# Mutations in an antibody Fv directed at UPF0235 protein HOF85_09590

The target was UPF0235 protein HOF85_09590 from an Acidiferrobacteraceae bacterium, or possibly one domain of it. Its site centred on a proline-rich loop and the helix that follows, near the end of the sequence.

Target sequence: MAEDLWLQAETDGSISLRVRVIPRSRQAGFGPVRTGRLVVRITRPPVDGKANQELLKTLASALGCKRAQLSIVQGVTTRDKTVRVATPPADLPVTAGALARYLGL

Starting Fv: VH: QVQLVESGGGVAQPGRSLRLSCAASGFTFNDNGSHWVRQAPGKGLEWVAGIYYSDNNKYYTDSVKGRFTISRDNSRSTLYLDINSLRAEDTAVYYCARGVSDEDDRPTILWGLGTLVTVSS VL: DIQVTQSPSSLSAFVGDRVTITCRASQGISNYFNWYQQKPGRAPKLLISSGGRLQRGVPSRFTASGSGTHFTLTISSLQPEDFATYYCQQRSENLTWAFGGGTKVDIK

Predicted starting complex, target first:
Amino acid sequence: MAEDLWLQAETDGSISLRVRVIPRSRQAGFGPVRTGRLVVRITRPPVDGKANQELLKTLASALGCKRAQLSIVQGVTTRDKTVRVATPPADLPVTAGALARYLGL
Amino acid sequence: QVQLVESGGGVAQPGRSLRLSCAASGFTFNDNGSHWVRQAPGKGLEWVAGIYYSDNNKYYTDSVKGRFTISRDNSRSTLYLDINSLRAEDTAVYYCARGVSDEDDRPTILWGLGTLVTVSS
Amino acid sequence: DIQVTQSPSSLSAFVGDRVTITCRASQGISNYFNWYQQKPGRAPKLLISSGGRLQRGVPSRFTASGSGTHFTLTISSLQPEDFATYYCQQRSENLTWAFGGGTKVDIK
């Protein structure tokens, strides 16, 4: 289903998150899932990597992992991005439905 | 030194209530997943309850729904389990467990030492 | 809820033996199983997390594999310190955990 496409669990234990970044928001936050992407709101403008840095910080904090575990593997310069989480926390849910509920969506 | 320490166990009669606590030492509750797991004498591990990113995001095993409440106070780095209407089958060592990073910043699950709850008439 | 069955419930083995412990999930799931070791009177210890990732200080004789509904823990050459009870653990779609029933590994 399209609502499940935003999370891919990999056999090596990593996960990939398809996100749509909304910059210049009043507050950072998550949701909804739209068109197969998790909306992630951030406060920084999309200038010189500042939005990307805040995106990774926001995700790392919410997922309970270190920022170094996250990387943008697609869409570095666009709003529609794919973020890889190399070693998610040992108790983090790894299905789209479960992770959405984890984030309070 | 990073550890979790449970307290509040003891001997109780059926129908009574207990509050179990699990306090973090050497770190603060920045991670979201926290869990209670119990082990009856001579038996295997049974997950009891979990609390995640949101304080309203709580889950329980079927046998304890309506009787047990998980909660936490992040300012005190403490996890709680309120056990109401105790039954003999609630007799177990209760462990808390949570996702943390180890000394090499690798994800792991940290377990407490356990606290024994004995329910007897 | 996903049910997890673990086999065998116990086994006896000599030092140096290869042992294999199996868990089966009631439904096909991602490769996200944890494996724990527990010695008497102690809390469980995480050995291997999802993706077969060994935890700090866990020797390379421990390996994990599997997908779908079948998951295994293998100890390639059993050592005296490996005599313990082992549990698998699956994280369900509803943010619940499910443990296997445990496998007690005894010295023969």

Residues were numbered sequentially along each chain, not by an antibody scheme. All structures and effects came from comparing computed interfaces, and none was measured. Each variant was made from the best design so far, called the parent.

## Heavy-chain N to Y at position 57, light-chain R to Q at position 53

Heavy-chain N57 hydrogen-bonded to the backbone of target R101, and light-chain R53 rested against target T87. In this variant, predicted recognition of the target was far poorer than in the parent. No reliable pose emerged, so neither mutation could be singled out, and both were dropped.

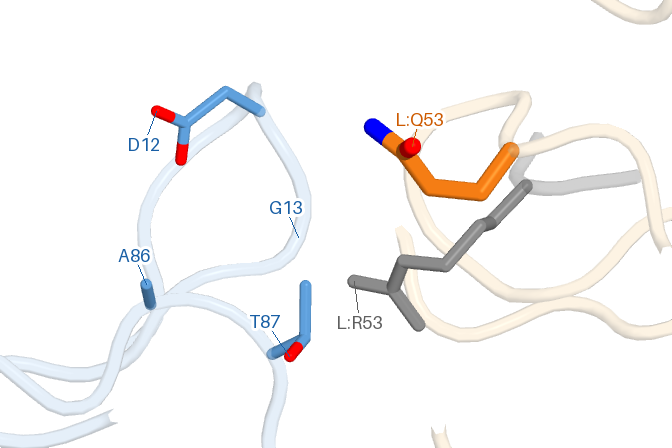
Light-chain R to Q at position 53 near target D12 and T87, with the old side chain gray, the new one orange and the target blue. These views use one predicted model apiece and draw its polar contacts as dashes; the description keeps to bonds found in a majority of the models.

## Light-chain S to W at position 92 and E to L at position 93

Light-chain S92 had no stable contact, while the backbone of E93 bonded to target R101. The predicted affinity conferred by the pair exceeded that of the parent, and both mutations were kept. Light-chain W92 lay against target A90, L92 and V94, pairing its backbone with that of V94, and light-chain L93 engaged target T95. Covering this nonpolar stretch probably helped, although the contributions were not separated.

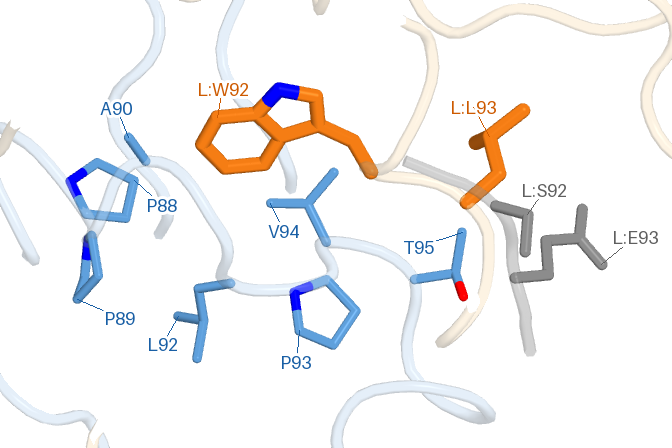
Light-chain S to W at position 92 and E to L at position 93 near target V94 and T95, with the old binder laid onto the new pose.

## Heavy-chain N to P at position 57, light-chain L to Q at position 93

Heavy-chain N57 bonded to the backbones of target R101 and Y102, and light-chain L93 contacted target T95. With these mutations, the Fv was expected to bind far less strongly, and the parent was retained. The complex could not be modelled confidently. Proline cannot donate asparagine's hydrogen bonds, which may have contributed.

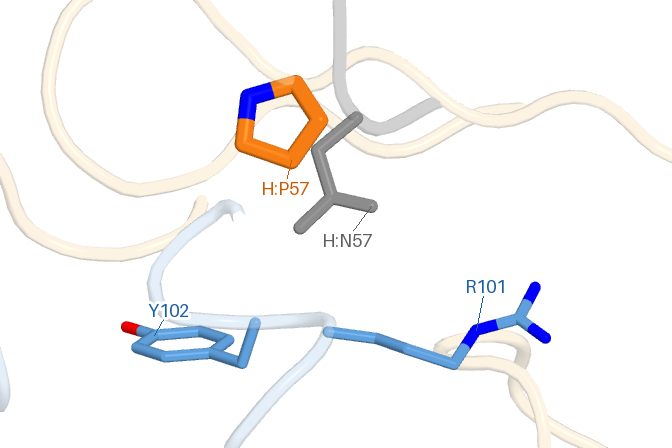
Heavy-chain N to P at position 57 beside target R101 and Y102.

## Heavy-chain D to F at position 31

Heavy-chain D31 only grazed target Y102. The mutation appeared to impair modelled binding and was dropped. Phenylalanine found no lasting partner, and light-chain hydrogen bonds to target T87, V94 and T95 disappeared, suggesting a shifted pose.

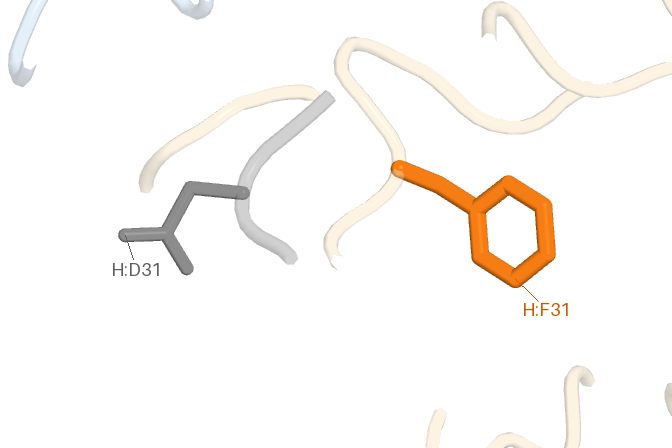
Heavy-chain D to F at position 31, with the old binder laid onto the new pose and no target residue close enough to draw.

## Heavy-chain N to S at position 57, light-chain L to T at position 93

Heavy-chain N57 bonded to target R101 and Y102, and light-chain L93 to target T95. Predicted recognition was far poorer than in the parent, which was retained. Serine kept only the R101 bond, threonine brushed T95 and A98, and light-chain W92 lost its backbone pairing with target V94. Losses on either chain could have been responsible.

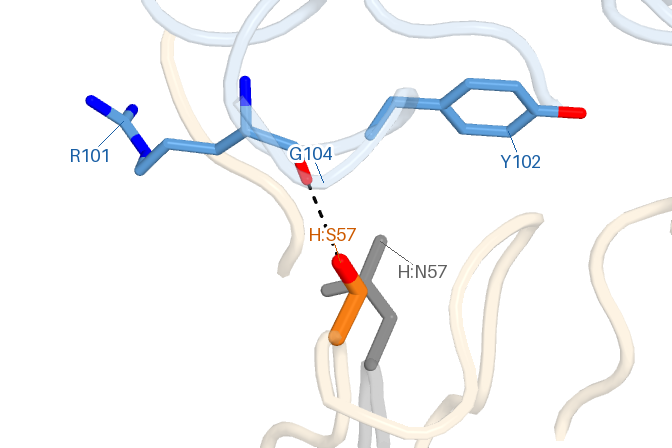
Heavy-chain N to S at position 57 near target R101, Y102 and G104.

## Light-chain R to N at position 91 and W to H at position 97

Light-chain R91 bonded to the backbones of target P89, A90 and L92, while light-chain W97 grazed target D91. The computed affinity roughly equalled that of the parent, and the pair was not adopted. Asparagine kept only the A90 bond, and histidine remained marginal. New heavy-chain contacts with target F30 and Y102 may have compensated.

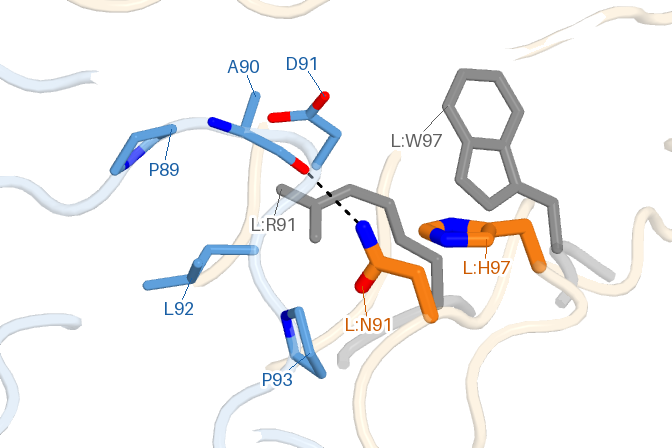
Light-chain R to N at position 91 and W to H at position 97 beside target P89 to P93.

## Heavy-chain S to Y at position 101, light-chain S to N at position 30

Heavy-chain S101 lightly touched target K66, as light-chain S30 did target T11. With both mutations, the Fv was predicted to bind more strongly, and it became the parent. The tyrosine lay against target C65, K66, Q69 and P89 and bonded to the T87 backbone, while the asparagine bonded to the target A9 backbone. The longer side chains presumably bridged gaps left by serine, but their shares were unresolved.

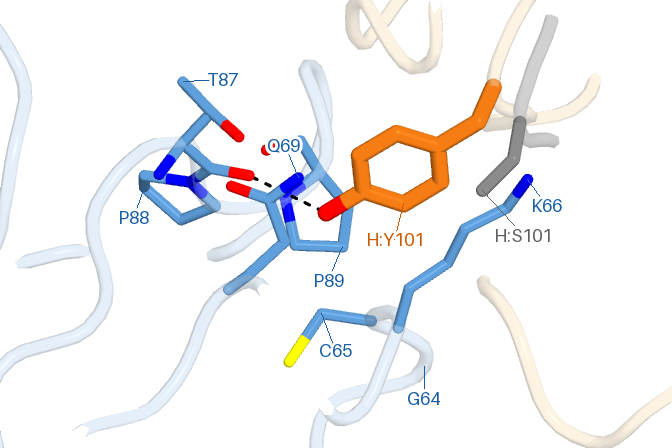
Heavy-chain S to Y at position 101 among target C65, K66, Q69, T87 and P89.

## Light-chain L to F at position 95

Light-chain L95 sat against target P93, R101 and Y102. The mutation appeared to weaken predicted binding and was discarded. Phenylalanine exchanged target P93 for A98, suggesting that branched leucine better fitted the junction of loop and helix.

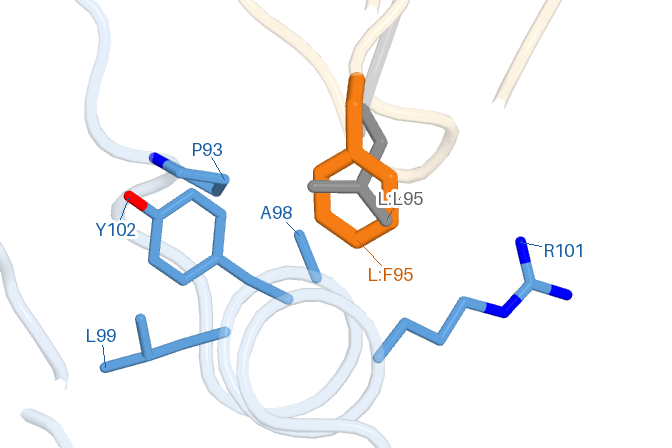
Light-chain L to F at position 95 near target P93, A98, R101 and Y102.

## Heavy-chain Y to Q at position 101

Heavy-chain Y101 spanned target C65, K66, Q69, T87 and P89. In the glutamine variant, modelled recognition was poorer, so tyrosine stayed. Glutamine contacted only K66, and heavy-chain P107 lost target A90. A flexible polar side chain may have suited this partly nonpolar patch less well.

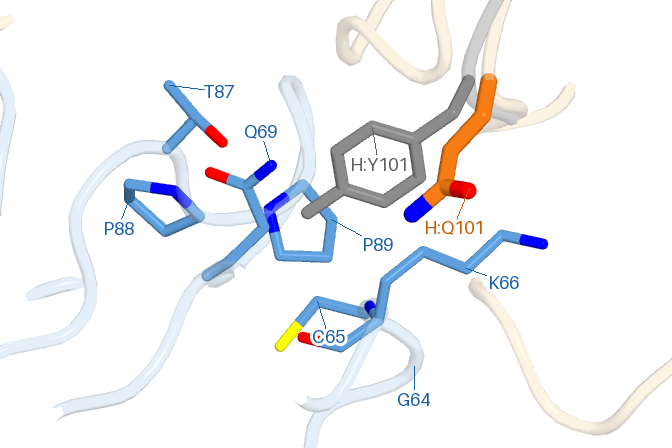
Heavy-chain Y to Q at position 101 near target C65, K66 and P89.

## Heavy-chain G to E at position 33

Heavy-chain G33 lay just within reach of target D91. The predicted affinity conferred by glutamate trailed far behind that of the parent, and glycine was kept. No dependable pose was found. Crowding and charge repulsion beside target D91 were plausible causes.

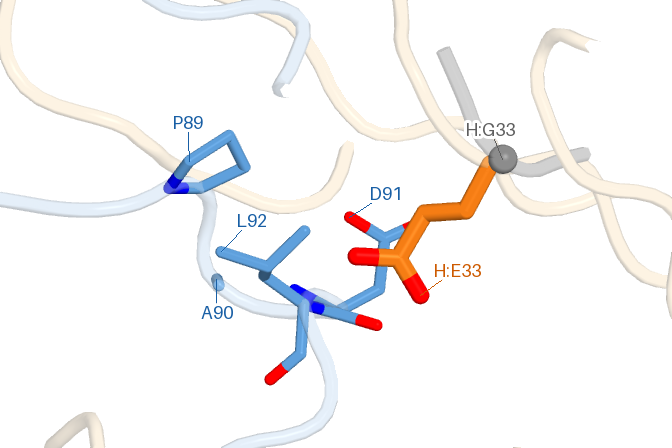
Heavy-chain G to E at position 33 near target D91, with the variant laid onto the parent's pose.

## Light-chain L to D at position 93

Light-chain L93 leaned on target T95 and bonded to it through its own backbone. With aspartate there, the Fv was predicted to bind far more strongly, and the mutation was carried forward. The new side chain hydrogen-bonded to T95, while heavy-chain N30 and D31 gained contacts with target S61. A short acceptor probably suited the threonine, and the overall adjustment seemed to outweigh lost bonds to target A9 and E10.

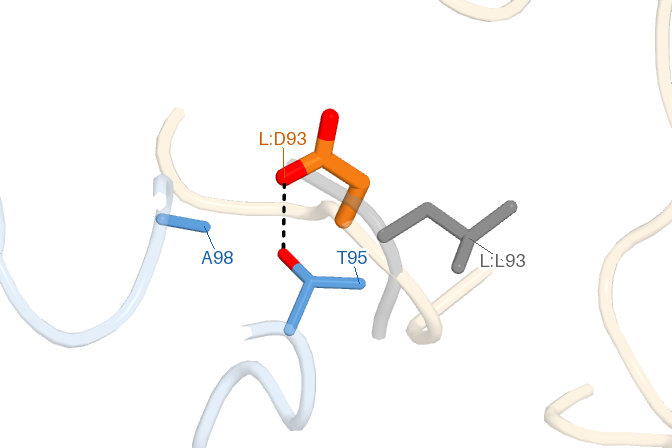
Light-chain L to D at position 93 beside target T95 and A98.

## Heavy-chain Y to F at position 101, light-chain R to L at position 91

Heavy-chain Y101 bonded to the target backbone at T87, and light-chain R91 at P89, A90 and L92. The pair appeared to impair modelled binding severely and was dropped. Phenylalanine still touched target C65, T87 and P89, and leucine met P93, but those bonds vanished. Their loss, along with reduced contact at target S61, may have explained the decline.

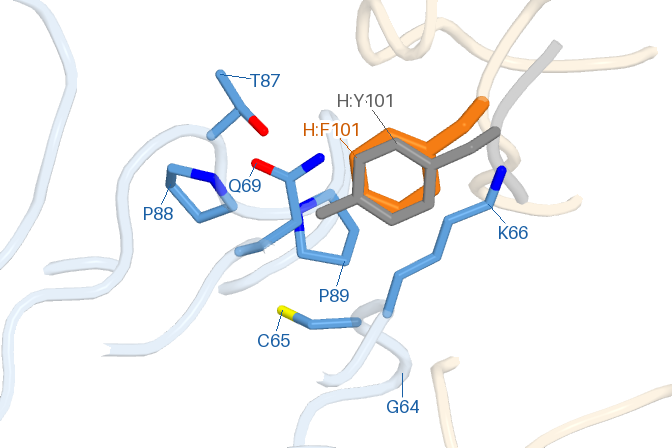
Heavy-chain Y to F at position 101 near target C65, T87 and P89.

## Light-chain R to K at position 91 and D to E at position 93

Light-chain R91 bonded along the target loop, and light-chain D93 to target T95. Predicted recognition was far poorer than in the parent, which was retained. Lysine bonded only to target A90, glutamate rested on A98, and light-chain W92 lost target V94 and T95. Since both charges were preserved, side-chain length and shape probably mattered.

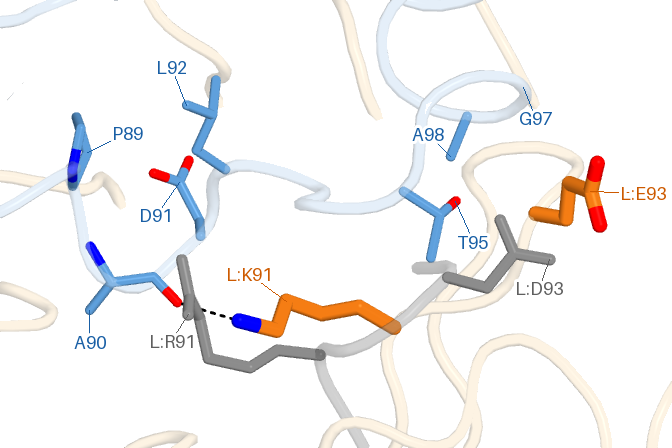
Light-chain R to K at position 91 and D to E at position 93 near target A90, T95 and A98.

## Heavy-chain Y to T at position 101, light-chain D to A at position 93

Heavy-chain Y101 covered the patch around target K66, and light-chain D93 bonded to target T95. The computed affinity fell far short of the parent's, and neither mutation was kept. Both smaller residues made only glancing contacts, and heavy-chain bonds to target S61 were lost. Removing the aspartate plausibly undid its earlier benefit, although threonine may also have contributed.

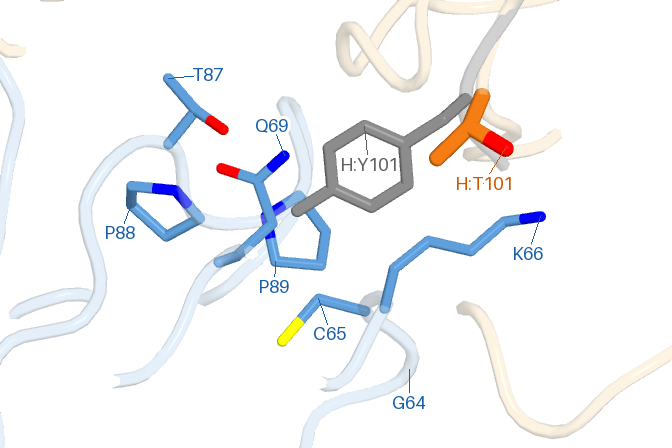
Heavy-chain Y to T at position 101 near target K66, Q69 and P89.

## Heavy-chain D to Q at position 31, light-chain N to G at position 34

Heavy-chain D31 held target S61 through both backbone and side chain, and light-chain N34 bonded to the target A90 backbone. With these mutations, the Fv was expected to bind less strongly, so the parent stood. Neither replacement kept a stable contact, and renewed light-chain bonds to target A9 and E10 apparently did not compensate.

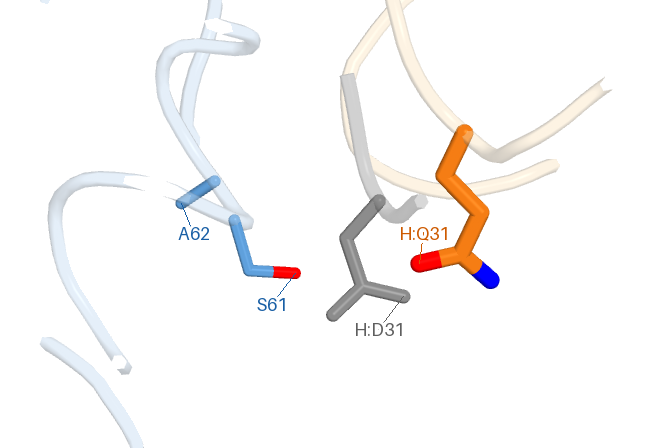
Heavy-chain D to Q at position 31 beside target S61 and A62.

## Heavy-chain Y to W at position 52, light-chain W to F at position 92

Heavy-chain Y52 lay against target Y102, while light-chain W92 covered target V94 and T95. The exchanges appeared to impair predicted binding greatly and were discarded. Both new rings kept these neighbours, but backbone bonds to target V94 and S61 were lost. Altered ring sizes may have displaced the binder's loops.

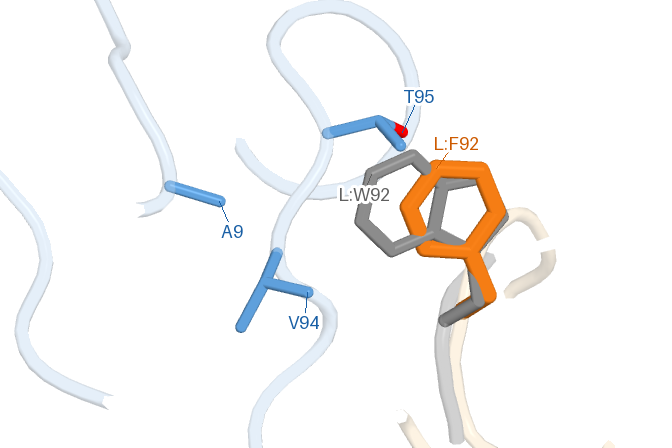
Light-chain W to F at position 92 near target A9, V94 and T95.

## Heavy-chain Y to V at position 101

Heavy-chain Y101 contacted target C65, K66, Q69, T87 and P89. In the valine variant, predicted recognition was about equal to that of the parent, which was retained. Valine touched only K66, but light-chain Y32 gained contacts with target E10, G13 and S14, possibly offsetting the loss. Tyrosine's broad reach therefore seemed dispensable in this parent.

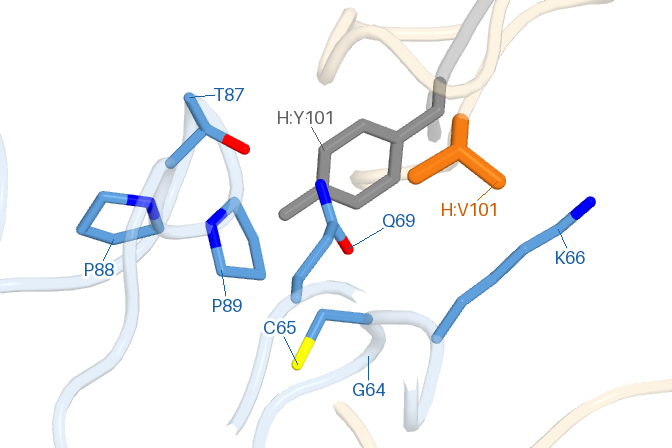
Heavy-chain Y to V at position 101 near target C65, K66 and P89.

## Heavy-chain P to L at position 107, light-chain R to K at position 53

Heavy-chain P107 nestled against target T87, P89 and A90, whereas light-chain R53 skimmed target D12. The predicted affinity trailed the parent's by a wide margin, and the pair was dropped. The Fv could not be placed reliably, so no contacts explained the result, although proline may have held the third heavy-chain binding loop in shape.

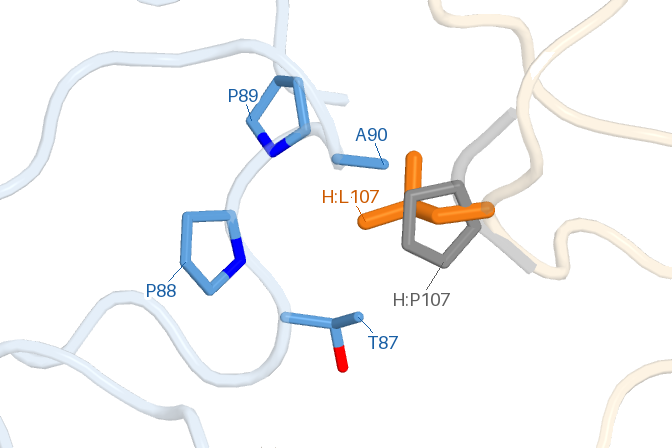
Heavy-chain P to L at position 107 beside target T87 to A90.

## The final design and the target's preferences

The best design carried light-chain S to N at position 30, S to W at position 92 and E to D at position 93 (by way of leucine), with heavy-chain S to Y at position 101. Its interface was modelled confidently, and its predicted binding was far better than that of the starting Fv.

Final Fv: VH: QVQLVESGGGVAQPGRSLRLSCAASGFTFNDNGSHWVRQAPGKGLEWVAGIYYSDNNKYYTDSVKGRFTISRDNSRSTLYLDINSLRAEDTAVYYCARGVYDEDDRPTILWGLGTLVTVSS VL: DIQVTQSPSSLSAFVGDRVTITCRASQGINNYFNWYQQKPGRAPKLLISSGGRLQRGVPSRFTASGSGTHFTLTISSLQPEDFATYYCQQRWDNLTWAFGGGTKVDIK

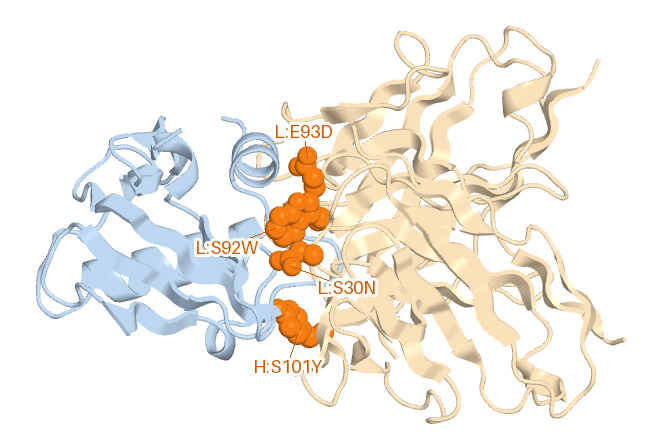
The whole final complex, with the target pale blue, the binder pale orange and side chains that differ from the start as orange spheres.

The predictions favored a binder that followed the target loop from T87 to T95, combining nonpolar packing with hydrogen bonds to its backbone. The clearest preference was for a short acceptor, aspartate, at light-chain position 93, facing target T95. Leucine was preferred to phenylalanine at light-chain position 95. Heavy-chain position 101 accepted tyrosine or valine, suggesting that some hydrophobic character sufficed.

Paired mutations gave less certain support to a large ring at light-chain W92, a rigid residue at heavy-chain P107, an aromatic at heavy-chain Y52 against target Y102, and hydrogen-bond donors at heavy-chain N57 and light-chain N34 and R91. Asparagine could replace that arginine when accompanied by light-chain H97.

The predictions disfavored glutamate at heavy-chain G33 beside target D91, and phenylalanine at heavy-chain D31, whose aspartate ultimately engaged target S61. Even conservative pairs of mutations fared poorly when backbone pairing with target V94 was lost, so matching charge or aromatic character alone did not preserve the modelled fit.